The target is a MarR family transcriptional regulator from a Saprospiraceae bacterium.

Target sequence: MKMENAIKQEKFKDEWIRVAVNMYYTQSQLQYASHTCLKPFDISVQQFNILRILRGQRDKALTVSEITDRMIDKMSNASRLIEKLRRKRLVVRTEDQYDRRRVNITISKEGLLLLNEASEAMEKHLTEKLAGLSKIEANQLNVLLDKINT

Starting binder sequence: NEENEELIELLEKVLARMRAMFEEEMEDFDEDDEDGDMDPEELAEFKEEYVYRFFMQVAPIKGLIDLLRQ

Co-folded model of the target and the binder:
């Protein structure tokens, strides 16, 4: 009994390592696909995410700090990425009316058009990448991933 | 064993992808530095953070490879 429990735990640990490896590999595959998909649009995945955050705020300008807070990967280089987007005319920077040290960021019309096209391409690419899963299998996987991420 | 070697091969592919993307970002930092439109000190700080985060992301993957080779 005690030995069987120890063997089960050791076998269980081997499966957890296999899950970890597969998750790293799957994430790498998805990340690379997104990277490749966005090359024709001349924006990075991080820049794409900034544009999505700004579009979600429709009526409200955001500061660099507010954009960073909304990003999953909160790197300090958001100001660099925003400046690159501004040079491409995809976002607009304006000085705040009441605090001149505060810079407000909004998505431009060109940025919205590019984001809509890039979003369609990303959705298509993601769907094609995951097409090997049935709807039932995708749901089961989401349940298992939620269990790990709690 | 053969199962471990298959897992190691997957992790090696992950590392190769990470290195390729890292190299692209380093080129992008070099272009930003050459343009001169951004504060060089801020660029250096952003680059240092990016490099640090890259190695921190690589470390656990290399650790798994080492574990699997035991």
């Amino acid at each position: 009994m005690k030995m069987e429990n120890a063997i089960k735990q050791e076998k269980f640990k081997d499966e957890w390592i296999r899950v970890a490896v597969n998750m790293y590999y799957t994430q790498s595959q998805l990340q690379y696909a997104s990277h490749t998909c966005l090359k024709p649009f001349d924006i990075s995945v991080q820049q794409f995410n900034i544009l999505r955050i700004l579009r979600g705020q429709r009526d409200k300008a955001l500061t660099v700090s507010e954009i960073t807070d909304r990003m999953i990967d909160k790197m300090s280089n958001a100001s660099r990425l925003i400046e690159k987007l501004r040079r491409k005319r995809l976002v607009v920077r304006t000085e705040d009316q009441y605090d001149r040290r505060r810079v407000n960021i909004t998505i431009s019309k060109e940025g919205l058009l590019l984001l809509n096209e890039a979003s369609e391409a990303m959705e298509k690419h993601l769907t094609e990448k995951l097409a090997g899963l049935s709807k039932i299998e995708a749901n089961q996987l989401n349940v298992l991933l939620d269990k790990i991420n709690t | 064993n053969e199962e471990n070697e298959e897992l190691i091969e997957l992790l090696e592919k992950v590392l190769a992808r990470m290195r390729a993307m890292f190299e692209e970002e380093m080129e992008d930092f070099d272009e930003d530095d050459e343009d001169g439109d951004m504060d060089p000190e801020e660029l250096a700080e952003f680059k240092e953070e990016y490099v640090y985060r890259f190695f921190m992301q690589v470390a656990p993957i290399k650790g798994l490879i080492d574990l699997l080779r035991q």

All structures and binding changes here are computed predictions, not laboratory measurements.

## Trial 1

The starting binder is the incumbent until a trial beats it. Its D28 forms salt bridges with target R80 and K84, its F46 lies against target S76, N77 and R80, and its P60 grazes target Y24. What do D28Q, F46S and P60W do?

Prediction: The modelled interaction gets much weaker. Binder W60 hydrogen-bonds to target Y24, but Q28 keeps only K84 and S46 only N77. Losing charge and bulk around target R80 may outweigh the gain.

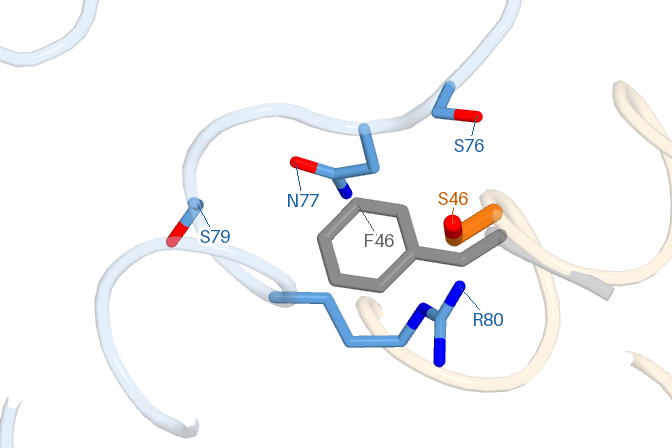
F46S beside target S76, N77 and R80, with the old side chain gray, the new orange and the target blue. Only one of the repeated predictions is pictured each time, with dashes for its possible hydrogen bonds; some don't hold up in repeat predictions, and the text doesn't count them.

## Trial 2

Binder L10 touches target V21 and Y25, E24 bonds to target H35 and K39, and F29 and F46 both meet target R80. How do L10I, E24Q, F29Y and F46I fare?

Prediction: This is a poorer predicted binder. I10 keeps its partners and Y29 hydrogen-bonds to target N77, but Q24 disengages and I46 hardly reaches the target. Lost salt bridges, including binder D28's, probably contribute.

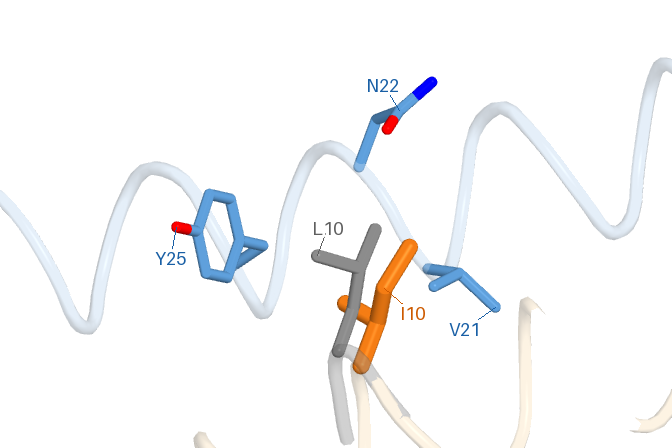
L10I beside target V21 and Y25.

## Trial 3

In the binder's first helix, V14 contacts target Y25 and S28, M21 target Q31 and H35, and F29 target R80. What follows from V14S, M21Y and F29W?

Prediction: A much weaker modelled interaction. Both new rings keep the old partners, while S14 hydrogen-bonds to target S28 but leaves Y25. That loss may matter, as may binder E25's broken salt bridge to target R80.

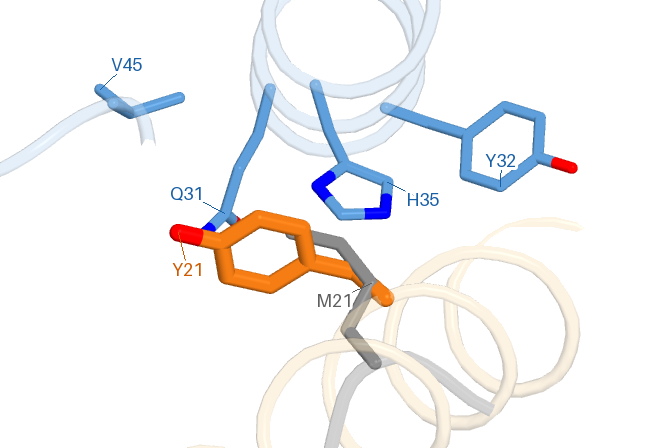
M21Y near target Q31, Y32 and H35.

## Trial 4

Binder L7 rests on target R18 and V21, D28 and F46 share target R80, and R53 pairs with target D73. What about L7Q, D28S, F46M and R53G?

Prediction: The modelled interaction weakens. Q7 keeps its partners, and S28 and M46 still reach target R80. G53 loses the salt bridge, and flexible glycine may also loosen the second helix.

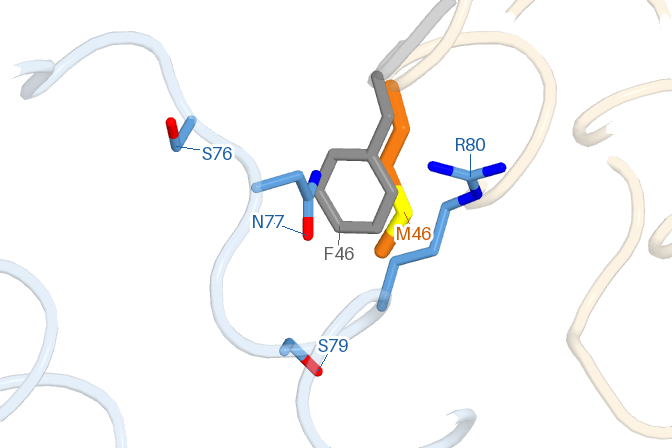
F46M near target S76, N77 and R80.

## Trial 5

Binder L11 touches target V21, K13 lies along target Y25, and R17 meets target Q29 and Y32. What happens with L11R, K13M and R17Q?

Prediction: The design is a far poorer predicted binder. Its placement is too uncertain for contacts to explain why, though arginine plausibly suits the nonpolar target V21 badly.

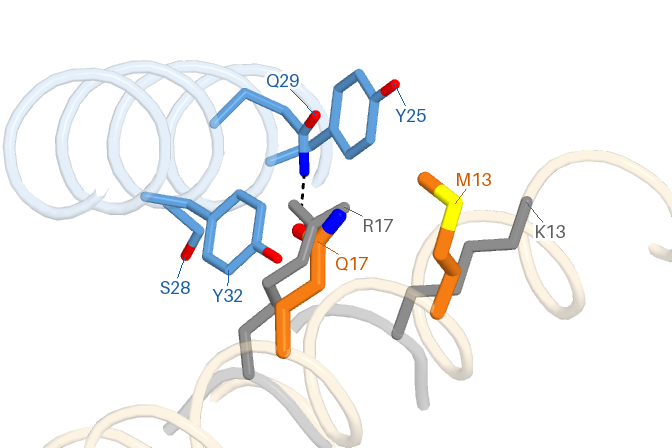
R17Q and K13M with target Y25, Q29 and Y32.

## Trial 6

Binder E24 and D37 pair with target K39 and R87 respectively, M38 touches target R80 and E83, and L67 target I17. How do E24K, D37K, M38I and L67N compare?

Prediction: They give a poorer predicted binder. K24 and N67 make no lasting contact, I38 keeps target R80, and K37 merely leans on target R87. Putting lysines opposite positive residues is a likely cost.

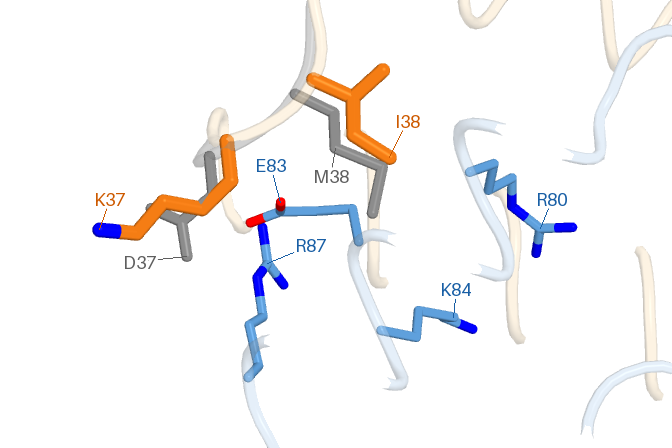
M38I and D37K near target R80, E83 and R87.

## Trial 7

Binder K13 contacts target Y25, D32 forms salt bridges with target R80 and K84, and loop residue M38 touches target R80 and E83. What do K13M, D32W and M38W bring?

Prediction: The modelled interaction becomes far weaker. M13 stays on target Y25, W32 rests on target R80 and E83, and W38 loses contact. A bulky ring seems a poor substitute for charge pairing here.

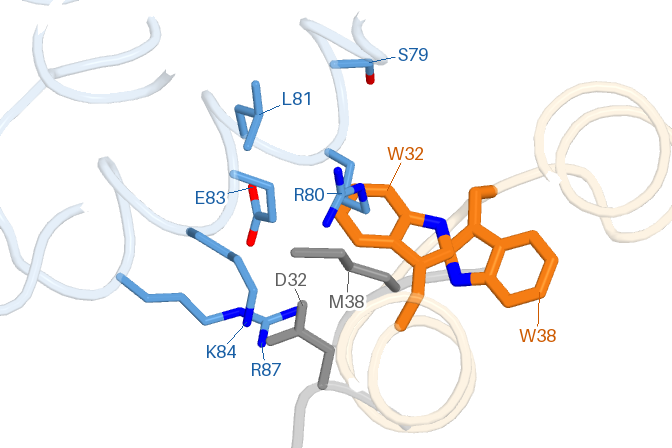
D32W and M38W beside target R80, E83 and K84.

## Trial 8

Binder R17 hydrogen-bonds to target Q29 and touches Y32, D37 pairs with target R87, and M38 meets target R80 and E83. What about R17N, D37T and M38I?

Prediction: The modelled interaction gets stronger, and all three replacements enter the incumbent. N17 keeps the old partners and adds a hydrogen bond to target S28, T37 hydrogen-bonds to target R87, and I38 retains target R80. Short polar side chains may fit well, though no replacement can be credited alone.

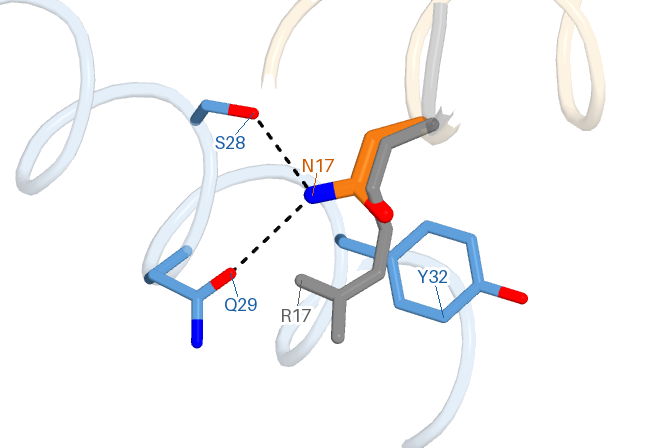
R17N with target S28, Q29 and Y32.

## Trial 9

Binder E24 bonds to target H35 and K39, F46 covers target S76, N77 and R80, and R53 pairs with target D73. What follows from E24D, F46V and R53Y?

Prediction: The modelled interaction is essentially unchanged, so the incumbent stays. D24 keeps both bonds and nestles against target H35, V46 touches only target N77, and Y53 lies on target M75. New packing may offset the losses.

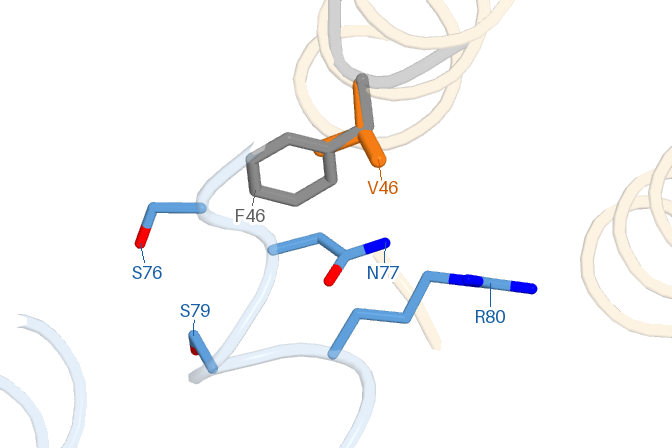
F46V beside target S76, N77 and R80.

## Trial 10

Binder V14 sits against target Y25 and S28, F29 and F46 contact target R80, and L68 brushes target I17. How do V14L, F29Y, F46Y and L68F fare?

Prediction: The result is a much poorer predicted binder. All four keep their partners, and L14 adds target Y24 while binder I61 leaves it. Crowding is possible, but the contacts hardly explain so large a drop.

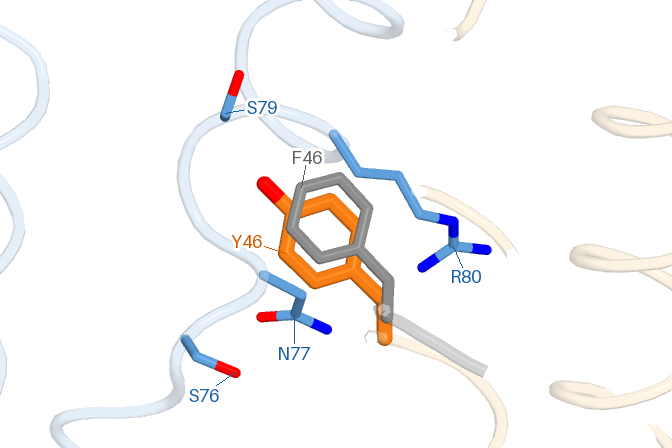
F46Y beside target S76, N77 and R80.

## Trial 11

Binder L10 touches target V21 and Y25, V14 target Y25 and S28, and both F29 and I38 target R80. What do L10M, V14Y, F29Y and I38D do?

Prediction: They weaken the modelled interaction greatly. Y29 holds its place, but M10 trades target V21 for N22, Y14 trades target Y25 for Y24, and D38 detaches. Disturbed packing in both helix and loop is a likely cause.

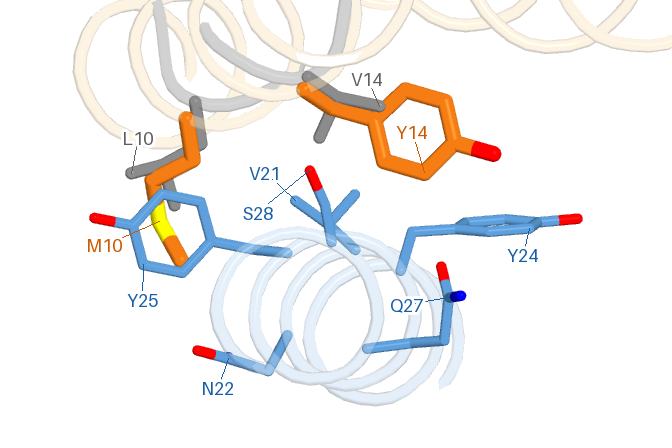
V14Y and L10M among target V21, N22, Y24 and Y25.

## Trial 12

Binder K13 touches target Y25, E24 bonds to target H35 and K39, and I61 contacts target Y24, which P60 skims. What happens with K13L, E24W, P60F and I61M?

Prediction: The modelled interaction gets weaker. L13 keeps target Y25, F60 and M61 meet target Y24, and W24 spreads over target Y32, H35 and K39. The extra packing may not repay the lost salt bridge.

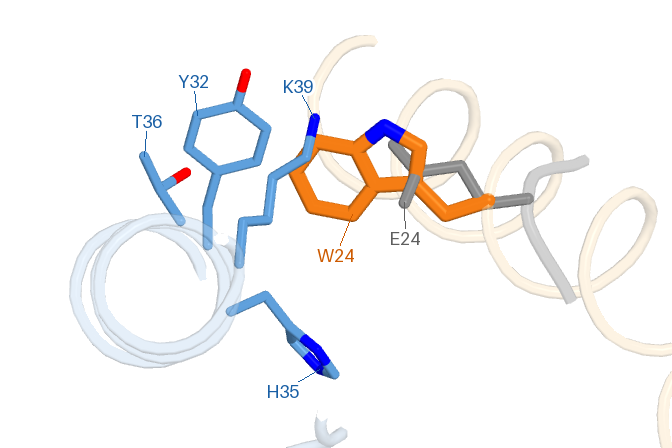
E24W near target Y32, H35 and K39.

## Trial 13

Binder K13 contacts target Y25, A20 grazes target Y32, E49 hydrogen-bonds to target S76, and R53 pairs with target D73. What about K13Y, A20T, E49Y and R53P?

Prediction: A far poorer predicted binder results. All four touch the target, Y49 across M75, S76 and N77, but both polar links vanish. Proline probably also distorts the second helix.

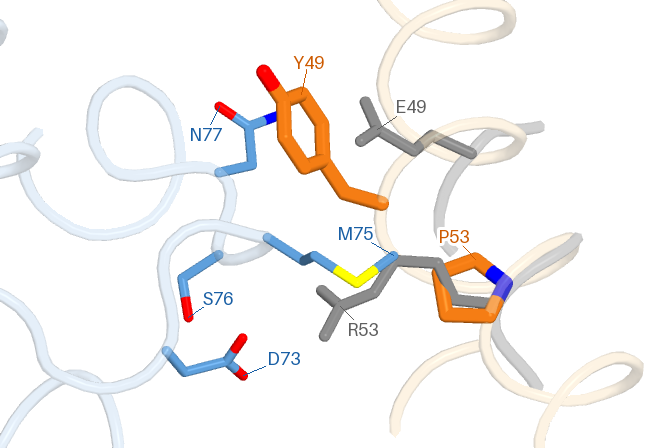
E49Y and R53P with target D73, M75 and S76.

## Trial 14

Binder E24 forms a salt bridge with target K39, D28 with target R80 and K84, and D35 with target R87, while F46 covers target S76, N77 and R80. What do E24D, D28S, D35A and F46M bring?

Prediction: This is a better predicted binder and becomes the incumbent. D24 keeps its bridge, S28 hydrogen-bonds to target R80 and K84, A35 touches target R87, and M46 meets target N77 and R80. New bonds from binder E31 to target K84 and binder T37 to target E83 may help. D28S and F46M also appear in trial 4, so the accompanying replacements seem to matter.

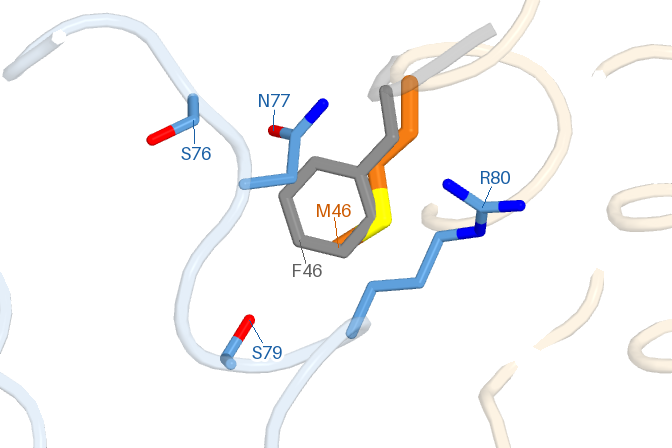
F46M with target S76, N77 and R80.

## Trial 15

Binder K13 lies on target Y25, M21 on target Q31, Y32 and H35, and E49 only brushes target M75. How do K13Q, M21I and E49D compare?

Prediction: The modelled interaction holds about level, and the incumbent remains. Q13 and I21 preserve the contacts, and D49, now disengaged, presumably has little to lose.

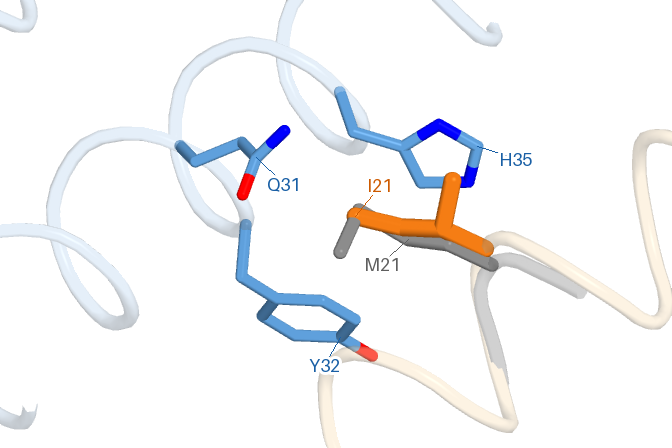
M21I beside target Q31, Y32 and H35.

## Trial 16

Binder E3 pairs with target R18, L10 touches target V21 and Y25, I38 meets target R80 and E83, and L43 skims target R80. What follows from E3V, L10I, I38V and L43P?

Prediction: The modelled interaction is much weaker. I10 keeps its partners, but V3 loses the salt bridge, and V38 and P43 make no stable contact. Proline may unsettle the second helix and neighbouring loop.

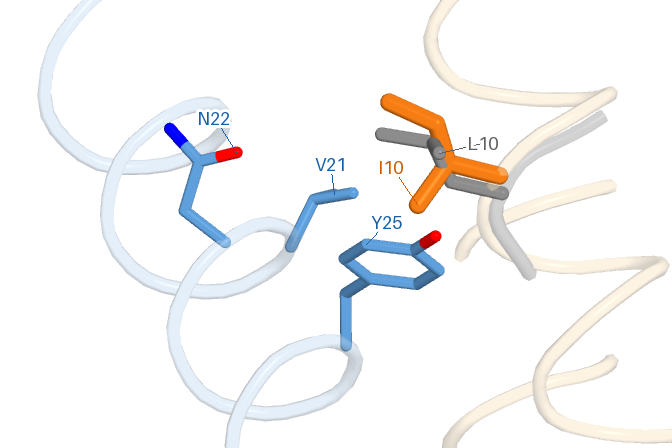
L10I near target V21, N22 and Y25.

## Trial 17

Binder L11 rests on target V21, L43 grazes target R80, and R53 hydrogen-bonds to the backbone of target M75. What do L11A, L43D and R53K do?

Prediction: They make a much poorer predicted binder. A11 scarcely reaches target V21, D43 is out of contact, and K53 touches target M75 without the bond. Removing two leucines may cost packing both at the interface and within the binder.

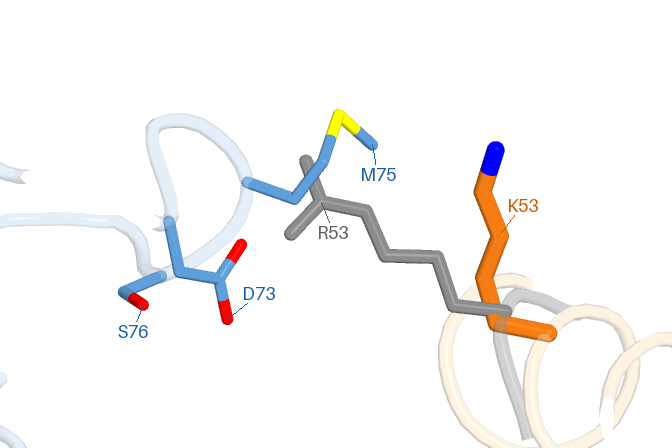
R53K with target D73, M75 and S76.

## Trial 18

Binder E3 pairs with target R18, V14 touches target Y25 and S28, M46 target N77 and R80, and L64 target Y24. What about E3D, V14I, M46S and L64I?

Prediction: The modelled interaction weakens. D3 keeps its bridge, and S46 hydrogen-bonds to target N77 but leaves R80. I14 reaches target Y24 as binder I61 and I64 withdraw, suggesting a less well seated second helix.

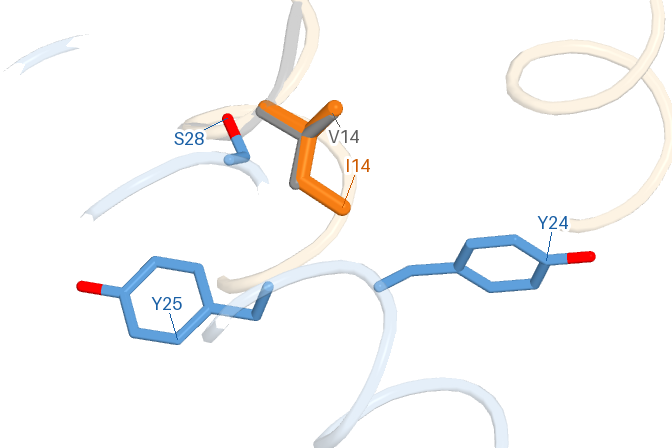
V14I beside target Y24, Y25 and S28.

## What the target wants

The best predicted binder comes from trial 14 and carries R17N, E24D, D28S, D35A, D37T, M38I and F46M.

Final sequence: NEENEELIELLEKVLANMRAMFEDEMESFDEDDEAGTIDPEELAEMKEEYVYRFFMQVAPIKGLIDLLRQ

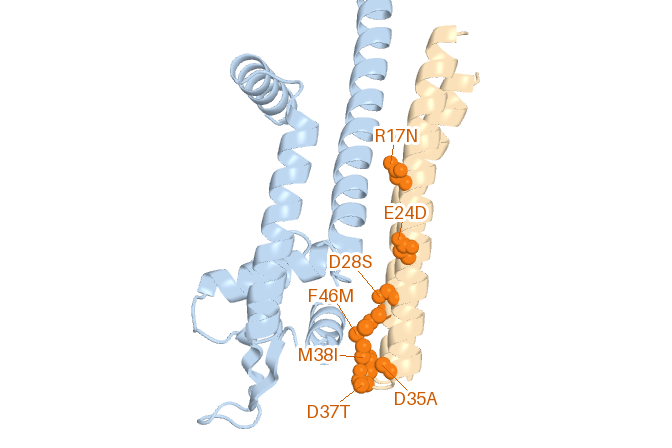
The final complex, with the target pale blue, the binder pale orange and the replaced side chains as orange spheres.

The predictions favor leucines at binder positions 7, 10, 11 and 64, with V14 and I61, against target V21, Y24 and Y25. Further along, they favor a short hydrogen-bonding side chain at binder 17, methionine or isoleucine at 21, and an acid at 24 facing target H35 and K39.

Around target R80, K84 and R87, they favor a mixture of binder acids (E25, E31, D32), small hydroxyl groups (S28, T37) and nonpolar packing (F29, I38, M46). Not every salt bridge needs keeping.

They disfavor lysines facing the target's positive residues, losing the acid at binder 24, tryptophans at 32 and 38, replacing V14, and new prolines or glycine in the second helix. Because every trial combines replacements, each preference for a single position remains an inference.